A phenylalanine on one strand of the endoribonuclease YbeY, from Planctomycetales, offers a binder an aromatic surface to lean on. We follow a 92-residue minibinder against this target as a script tries swaps on the best design so far, the parent sequence.

Target: MTNRAVLDIEWYIDGPKIDAKIVEAANWILHRFSLDSLRVSVSLVDDATIRQQNCEQLGHDWATDVISFVIQRSGDSVDGEVIASVDTARRLAEQAGWNLEHELMLYVVHGMLHVVGLDDIEENDRIEMRQLERECLTAIGIAQADSLHERWDDVTY

Starting binder: RSYFSELRSRLKRELESDSGDDEEYPESAKEVVREFVKNSDNPLENIIAEQLLKRVVRQAVEEGLSKDEFLERLNKVFELYEEKGELFISPR

Modelled complex:
């Protein structure tokens, strides 16, 4: 493995020290999808930042855990952005009684998998997304990956 | 009128001015965006604008883009986000 992902990580709110794990996850994804180039900007934000758009647009007020955006996807080269809410991760991890760091990593991995082309709208796509999330989290040392998904399947939109 | 339409107009106006050295356009663009963000009450768009600018500045340095190529790429990225980009919104 000679290629490495290029990460820009910016914290707009205090949070756990997960920058190294984010890099590990991105490199796992680069290798798993045999990409020549993976560039990802990861922004860690509060709920107020993420929710403002939904409240102002159409009168909906619900939390969005993670937003991802593909800047460019061309052959084996991928460039994208992930924006994840630390506040949402903190709240849900506390409710479930598990680790904030692991919950937030799940959001980041989920966003990066969208950037490289996965979807989770249809059931079969969602099953694949969940499987790859488990593989990635396990590969970077998060042993509770299976139990994270059990809780998440109960969350409604 | 929209956030990114106004930002694009501001960038074009300021970077196309008859300033001296074209080699300094990435820093001029950073200053324009920084000032725009300061005067905007749109926290998500502010983050996106700064991150997208950082992205394109890095590309400009790595690829040796001219000012015109830089502006073209920056406009394209802002348009892609504004119009319909591949935006995934997921509550987990």
């Amino acid at each position: 493995m000679t290629n490495r992902a290029v990460l820009d990580i910016e914290w707009y709110i205090d949070g756990p020290k997960i920058d190294a794990k984010i890099v590990e996850a991105a490199n796992w994804i680069l290798h798993r999808f045999s990409l020549d180039s993976l560039r990802v900007s990861v922004s860690l934000v509060d709920d107020a930042t993420i929710r403002q758009q939904n409240c102002e647009q159409l009168g909906h007020d619900w939390a969005t855990d993670v937003i991802s955006f593909v800047i460019q996807r061309s052959g084996d080269s991928v460039d994208g952005e992930v924006i994840a809410s630390v506040d949402t991760a903190r709240r849900l991890a506390e409710q479930a009684g598990w680790n904030l760091e692991h919950e937030l990593m799940l959001y980041v991995v989920h966003g990066m998998l969208h950037v490289v082309g996965l979807d989770d709208i249809e059931e079969n796509d969602r099953i694949e997304m969940r499987q790859l999330e488990r593989e990635c989290l396990t590969a970077i040392g998060i042993a509770q990956a299976d139990s994270l998904h059990e809780r998440w399947d109960d969350v409604t939109y | 009128r929209s956030y990114f339409s106004e930002l694009r107009s501001r960038l074009k106006r300021e970077l196309e001015s008859d300033s001296g050295d074209d080699e300094e356009y990435p820093e001029s663009a950073k200053e324009v965006v920084r000032e725009f963000v300061k005067n905007s009450d749109n926290p998500l768009e502010n983050i996106i604008a700064e991150q997208l600018l950082k992205r394109v500045v890095r590309q400009a340095v790595e690829e040796g883009l001219s000012k015109d190529e830089f502006l073209e790429r920056l406009n394209k990225v802002f348009e892609l986000y504004e119009e319909k980009g591949e935006l995934f919104i997921s509550p987990r």

All structures and binding changes here come from computer prediction, with nothing measured at the bench.

That phenylalanine is target F69. The binder lays its third and fourth helices on the surrounding surface and pairs a short strand with the target's backbone.

## Design 1: positions 45 and 54

Q: On the binder's third helix, E45 grazes target Q53 and K54 forms a salt bridge with target E10. What would you expect E45→P/K54→I to do to binding?

A: Probably weaken it. The model finds no convincing complex. Proline can disturb a helix and isoleucine cannot pair with an acid, so either may be responsible.

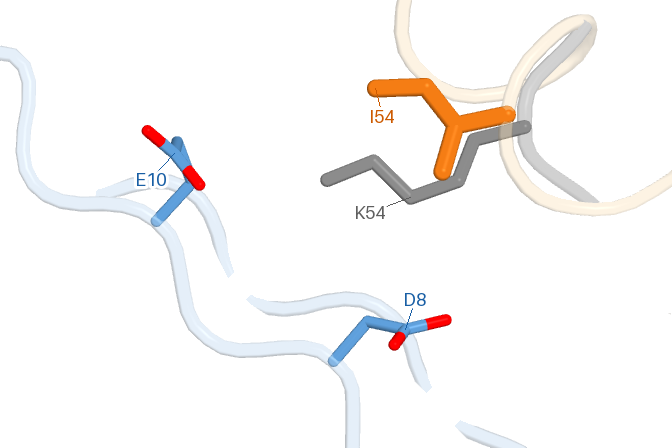
K54→I near target D8 and E10, with the old side chain gray, the new one orange and target residues blue. The close-ups each come from a single predicted structure, whose polar contacts are dashed; some don't hold up in repeat predictions, and the text doesn't count them.

## Design 2: positions 80 and 86

Q: Binder L80, on the fourth helix, brushes target F69 and I71. Binder loop residue E86 bonds to target V70 through its backbone and pairs with target R73. True or false: L80→R/E86→G would favor binding.

A: True, as predicted, and both swaps join the parent sequence. R80 hydrogen-bonds to the backbone of target V70 and I71, while G86 keeps its backbone bond. The added bonds may outweigh the lost salt bridge, though neither swap is tested alone.

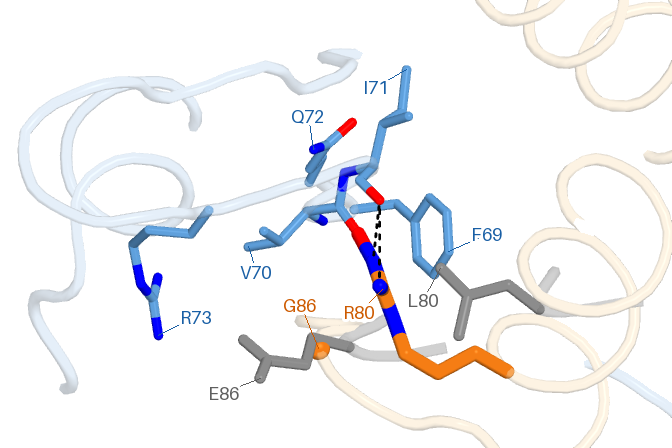
E86→G and L80→R beside target F69 through R73.

## Design 3: position 51

Q: Binder Q51, on the third helix, hydrogen-bonds to target Y12 and rests against target E81. Does Q51→N make it bind better?

A: Yes, predicted binding goes up, and N51 is kept. It trades target Y12 for hydrogen bonds with S43 and E81. The shorter side chain seems to hold its amide at a better distance for these polar partners.

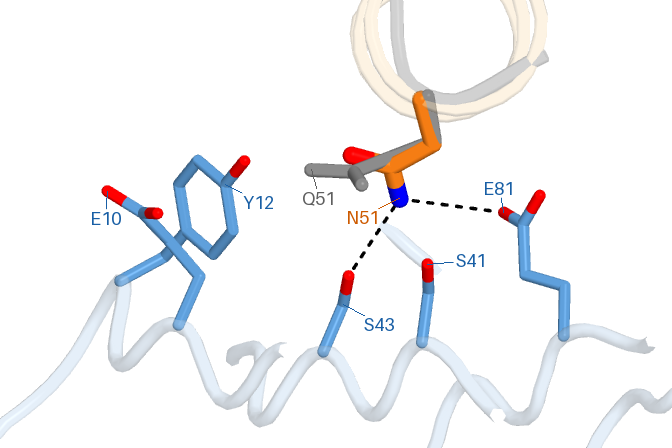
Q51→N among target Y12, S41, S43 and E81.

## Design 4: positions 62 and 80

Q: Binder E62 pairs with target R39, and binder R80 contacts target F69 and the neighboring backbone. Can E62→Q/R80→A be regarded as beneficial?

A: No, it is computed to be about neutral, so the parent sequence stays. Both positions largely let go and the binder shifts. New contacts may compensate, including a backbone bond from binder L87 to target S68.

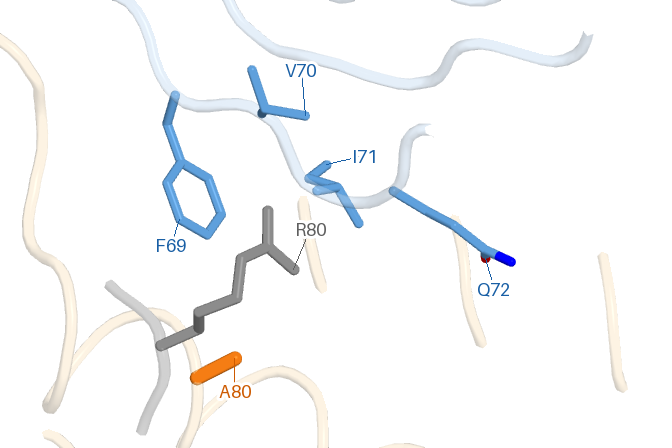
R80→A beside target F69, V70 and I71.

## Design 5: positions 81 and 90

Q: Binder Y81, on the fourth helix, lies against target F69. On the binder's strand, S90 bonds to target H110 and the backbone of D65 and V66. What is your best estimate for Y81→R/S90→H?

A: It weakens binding, by this estimate. R81 keeps target F69 and pairs with target E81, but H90 loses the serine's bonds. A bulky ring may not fit where the strands meet.

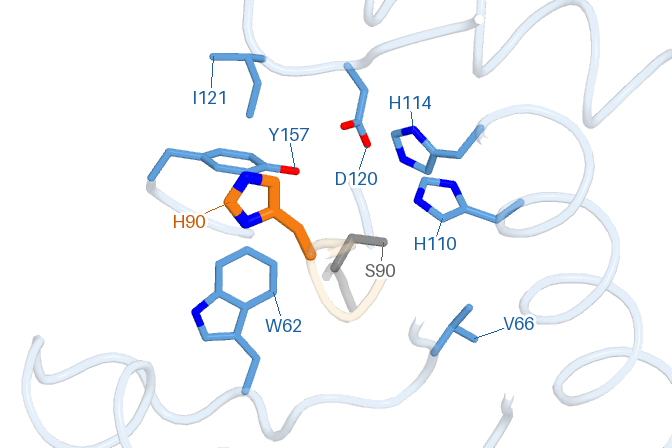
S90→H near target V66, H110, D120 and Y157.

## Design 6: positions 48 and 89

Q: Binder I48, on the third helix, touches target I83, and strand residue I89 sits against target T64 and I67. What would you expect from I48→R/I89→S?

A: Probably much weaker binding. The binder shifts, and although R48 pairs with target E81, S89 finds no lasting partner. Lost hydrophobic packing on the strand is a plausible cause, as is crowding by arginine.

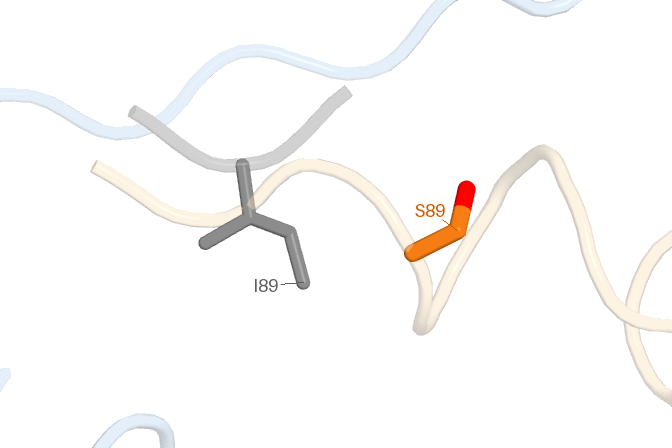
I89→S, with the old binder laid onto the new pose and no target residue close enough to draw.

## Design 7: positions 44 and 58

Q: On the binder's third helix, L44 nestles against target T49, I67 and I83, while R58 pairs with target D8. True or false: L44→M/R58→K would favor binding.

A: False; it is predicted to disfavor binding. K58 keeps the salt bridge, while M44 trades target T49 and I83 for I50 and Q52. Branched leucine may suit this patch better.

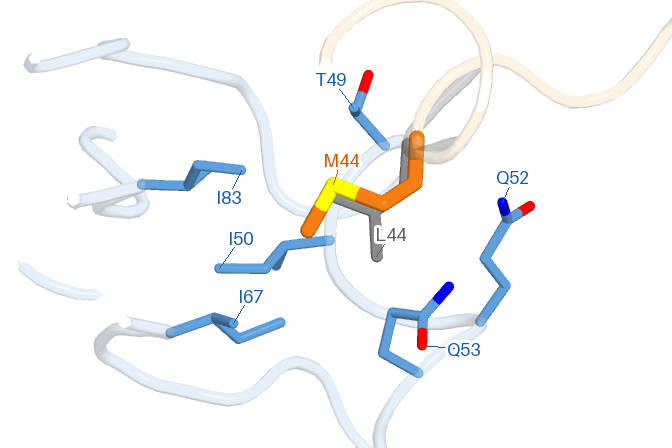
L44→M among target T49, I50, Q52, I67 and I83.

## Design 8: positions 45, 48 and 88

Q: Binder E45 touches target Q53, and binder I48 touches target I83. Strand residue F88 rests on target H114 and bonds to the backbone of target S68. Does E45→Y/I48→S/F88→Y improve binding?

A: Yes, modelled binding goes up, and all three carry forward. Y45 hydrogen-bonds to target Q53 and Q57, S48 bonds to target E81, and Y88 preserves the phenylalanine's contacts. The new polar bonds plausibly help, but the credit cannot be divided.

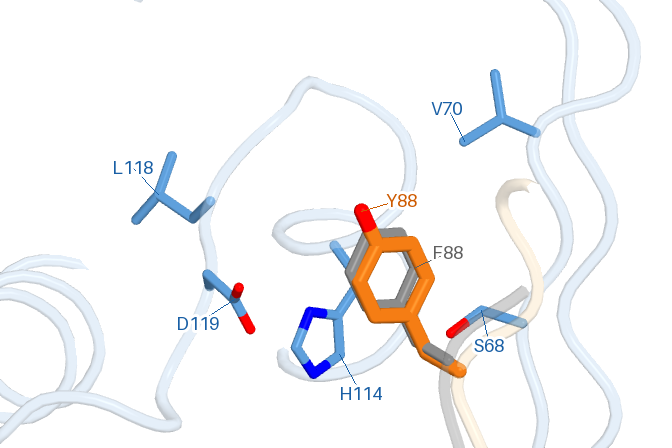
F88→Y near target S68, H114, L118 and D119.

## Design 9: position 81

Q: Binder Y81 still leans on target F69. Can Y81→H be regarded as beneficial?

A: No, it is predicted to be strongly detrimental. H81 still touches target F69 and adds a bond to target E81, but binder Y45 loses its hold on target Q53 and Q57. The shorter residue may seat the helices differently; its own contacts do not explain the drop.

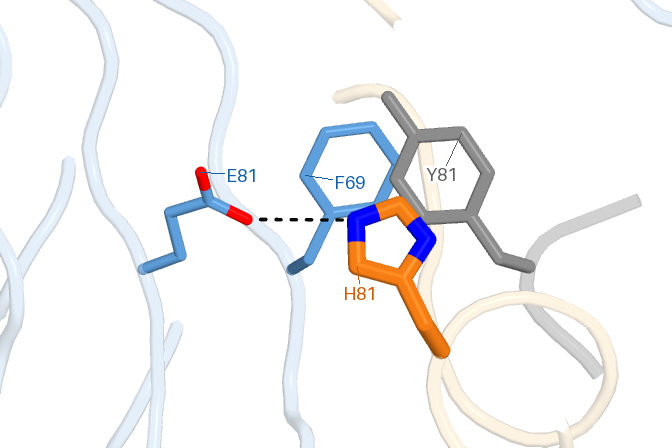
Y81→H beside target F69 and E81.

## Design 10: positions 47 and 92

Q: Binder I47, on the third helix, rests on target Y12. The binder's terminal R92 pairs with target D65 and touches target L92. Would you estimate that I47→E/R92→E strengthens, weakens or preserves binding?

A: It weakens it greatly, by this estimate, leaving no reliable pose. One glutamate replaces a hydrophobic contact and the other would face an aspartate, so both are suspect.

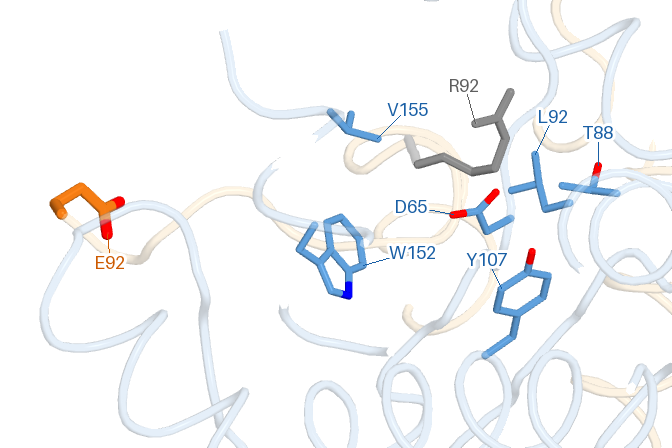
R92→E near target D65, L92, Y107 and W152, with the variant laid onto the earlier pose.

## Design 11: positions 41, 43 and 90

Q: Binder loop residue D41 skims target Q52, and helical P43 touches target T49. Binder S90 pairs with the backbone of target D65 and V66 and touches W152. What should D41→E/P43→T/S90→G do?

A: Probably weaken binding. E41 and T43 keep similar contacts, with T43 adding a backbone bond to target Q52, but G90 loses the strand pairing. Flexible glycine may let the strand fray.

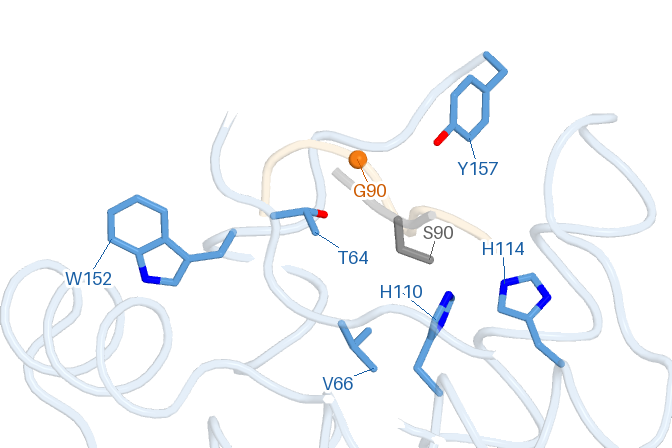
S90→G near target T64, V66, H110 and W152.

## Design 12: positions 51, 52 and 55

Q: Along the binder's third helix, N51 bonds to target S43 and E81, L52 covers target F69 and I71, and R55 pairs with target D8 and D79 while bonding to R39, V40 and S41. True or false: N51→A/L52→S/R55→L would favor binding.

A: False; predicted binding falls sharply. A51 makes only glancing contact, S52 turns to target E81, and L55 retains just target I71. Losing polar bonds and hydrophobic cover together probably costs too much.

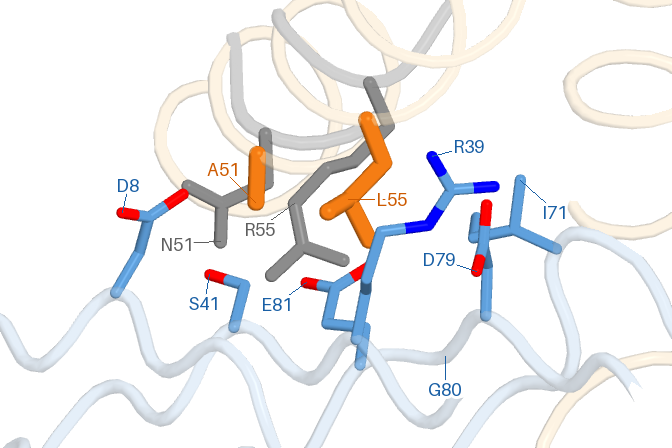
R55→L and N51→A near target D8, S41, I71, D79 and E81.

## Design 13: positions 48, 55 and 89

Q: Binder S48 bonds to target E81, R55 holds its polar network, and I89 contacts target L58, T64 and I67. Does S48→D/R55→L/I89→T make it bind better?

A: No, it is predicted to bind far worse, with no dependable pose. D48 would face another acid, L55 cannot form salt bridges, and T89 offers less hydrophobic surface. Any of these could matter.

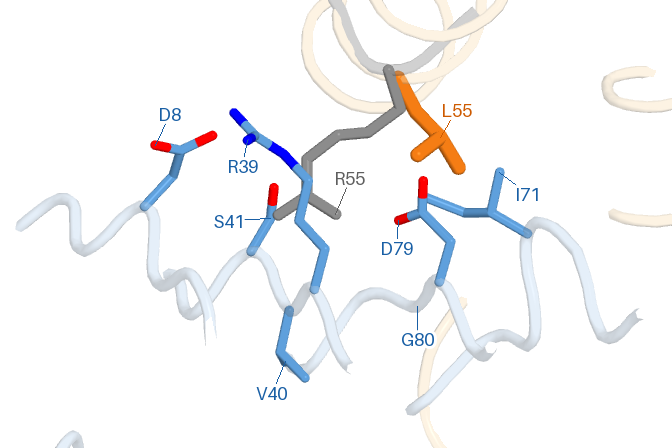
R55→L near target D8, R39, I71 and D79, with the variant laid onto the earlier pose.

## Design 14: positions 55 and 80

Q: Binder R55 spans target D8 and D79, and binder R80 bonds to the backbone of target V70 and I71. Is R55→M/R80→Y beneficial?

A: No, it is computed to be highly detrimental. Both newcomers touch target I71, but the arginines' polar bonds vanish. Design 4 tolerated losing R80, which points toward R55, although tyrosine could bring its own problems.

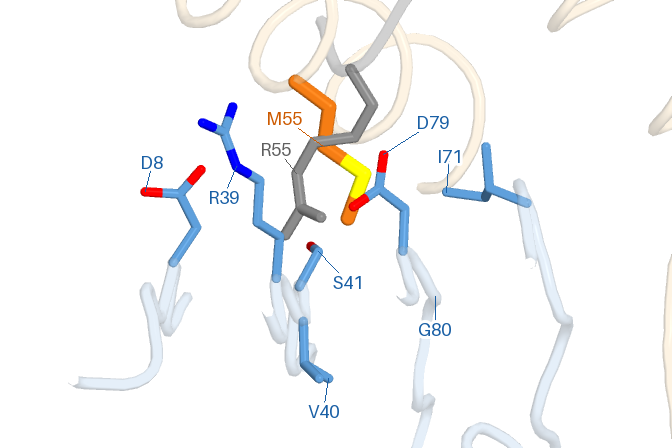
R55→M among target D8, R39, V40, I71 and D79.

## Design 15: positions 52 and 91

Q: Binder L52 covers target F69 and I71, and P91, in the binder's tail, touches target W62. What is your best estimate for L52→I/P91→S?

A: It strengthens binding, by this estimate, and becomes the parent sequence. I52 keeps both partners, S91 makes only light contacts, and binder I47 and V77 now reach target I83 and I71, respectively. Subtle repacking may be responsible, but the contacts give no clear answer.

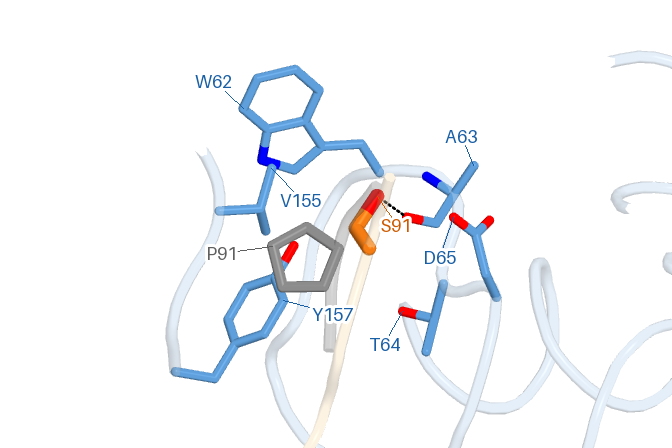
P91→S near target W62, A63, D65 and V155.

## Design 16: position 86

Q: Binder G86, in the loop before the strand, makes a backbone bond with target V70. What would you expect G86→M to do?

A: Probably weaken binding a great deal. M86 loses that bond and pushes against target I67, S68, F69, E81 and I83, while binder I47, N51 and L87 each lose a packing contact. Glutamate was accommodated here originally, so the trouble may be a greasy side chain burrowing in and displacing its neighbors.

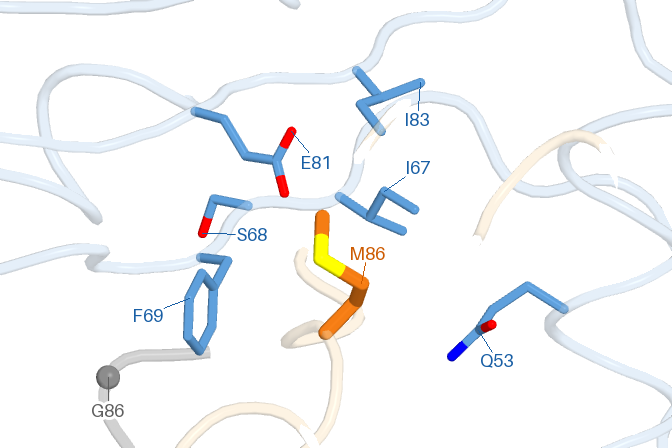
G86→M among target I67, F69, E81 and I83, with the old binder laid onto the new pose.

## Design 17: position 81

Q: Binder Y81 remains against target F69. True or false: Y81→R would favor binding.

A: False; predicted binding is about the same, so tyrosine stays. R81 keeps target F69 and bonds to target Q53. Its long chain may stand in for tyrosine where histidine could not. This also points to S90→H in design 5, though the parent sequence differed.

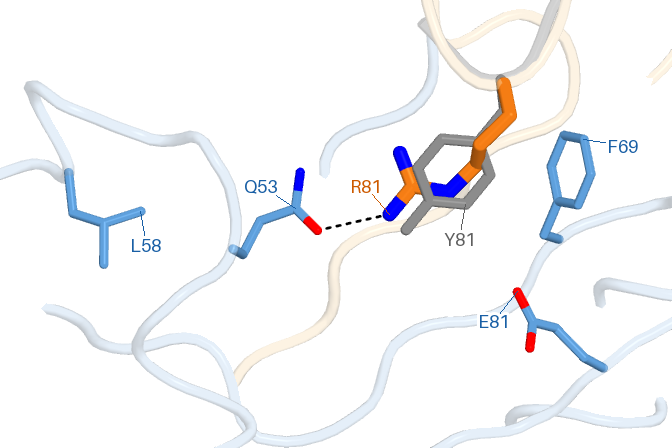
Y81→R near target Q53, L58, F69 and E81.

## What the target wants

The overall best is design 15, which carries E45→Y/I48→S/Q51→N/L52→I/L80→R/E86→G/F88→Y/P91→S. It has a confidently modelled interface and is predicted to bind far better than the start.

Final binder: RSYFSELRSRLKRELESDSGDDEEYPESAKEVVREFVKNSDNPLYNISAENILKRVVRQAVEEGLSKDEFLERLNKVFERYEEKGGLYISSR

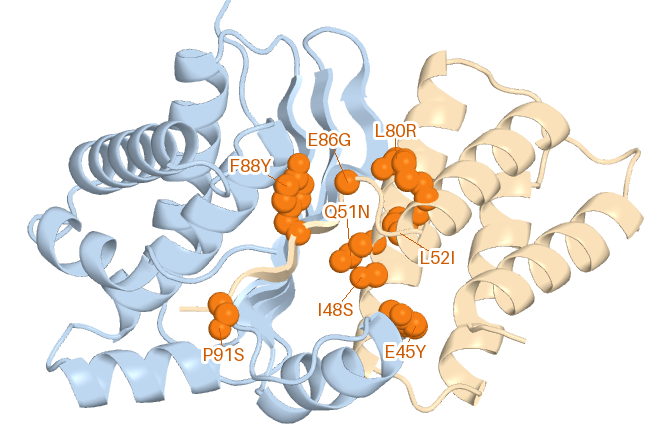
The final complex, with the target pale blue, the binder pale orange and side chains that differ from the start as orange spheres.

The predictions favor hydrophobic cover for target F69, I71 and I83, supplied by binder L44, I47, I52 and V77, with tyrosine or arginine at binder position 81. Beside that patch, they favor small hydrogen-bonding residues, binder S48 and N51, facing target E81. They also favor binder R55 reaching target D8 and S41, although it is never swapped alone.

At the other end, the favored binder pairs its backbone with the target's from D65 to V70. It has glycine at 86, an aromatic ring at 88 against target H114, hydrophobic I89, compact S90 and a positive R92 near target D65 and E103.

The predictions argue most directly against binder H81 and M86. Combined swaps also warn against acids at binder positions 47, 48 and 92, hydrophobic replacements for R55, small polar residues at 89, and glycine or histidine at 90.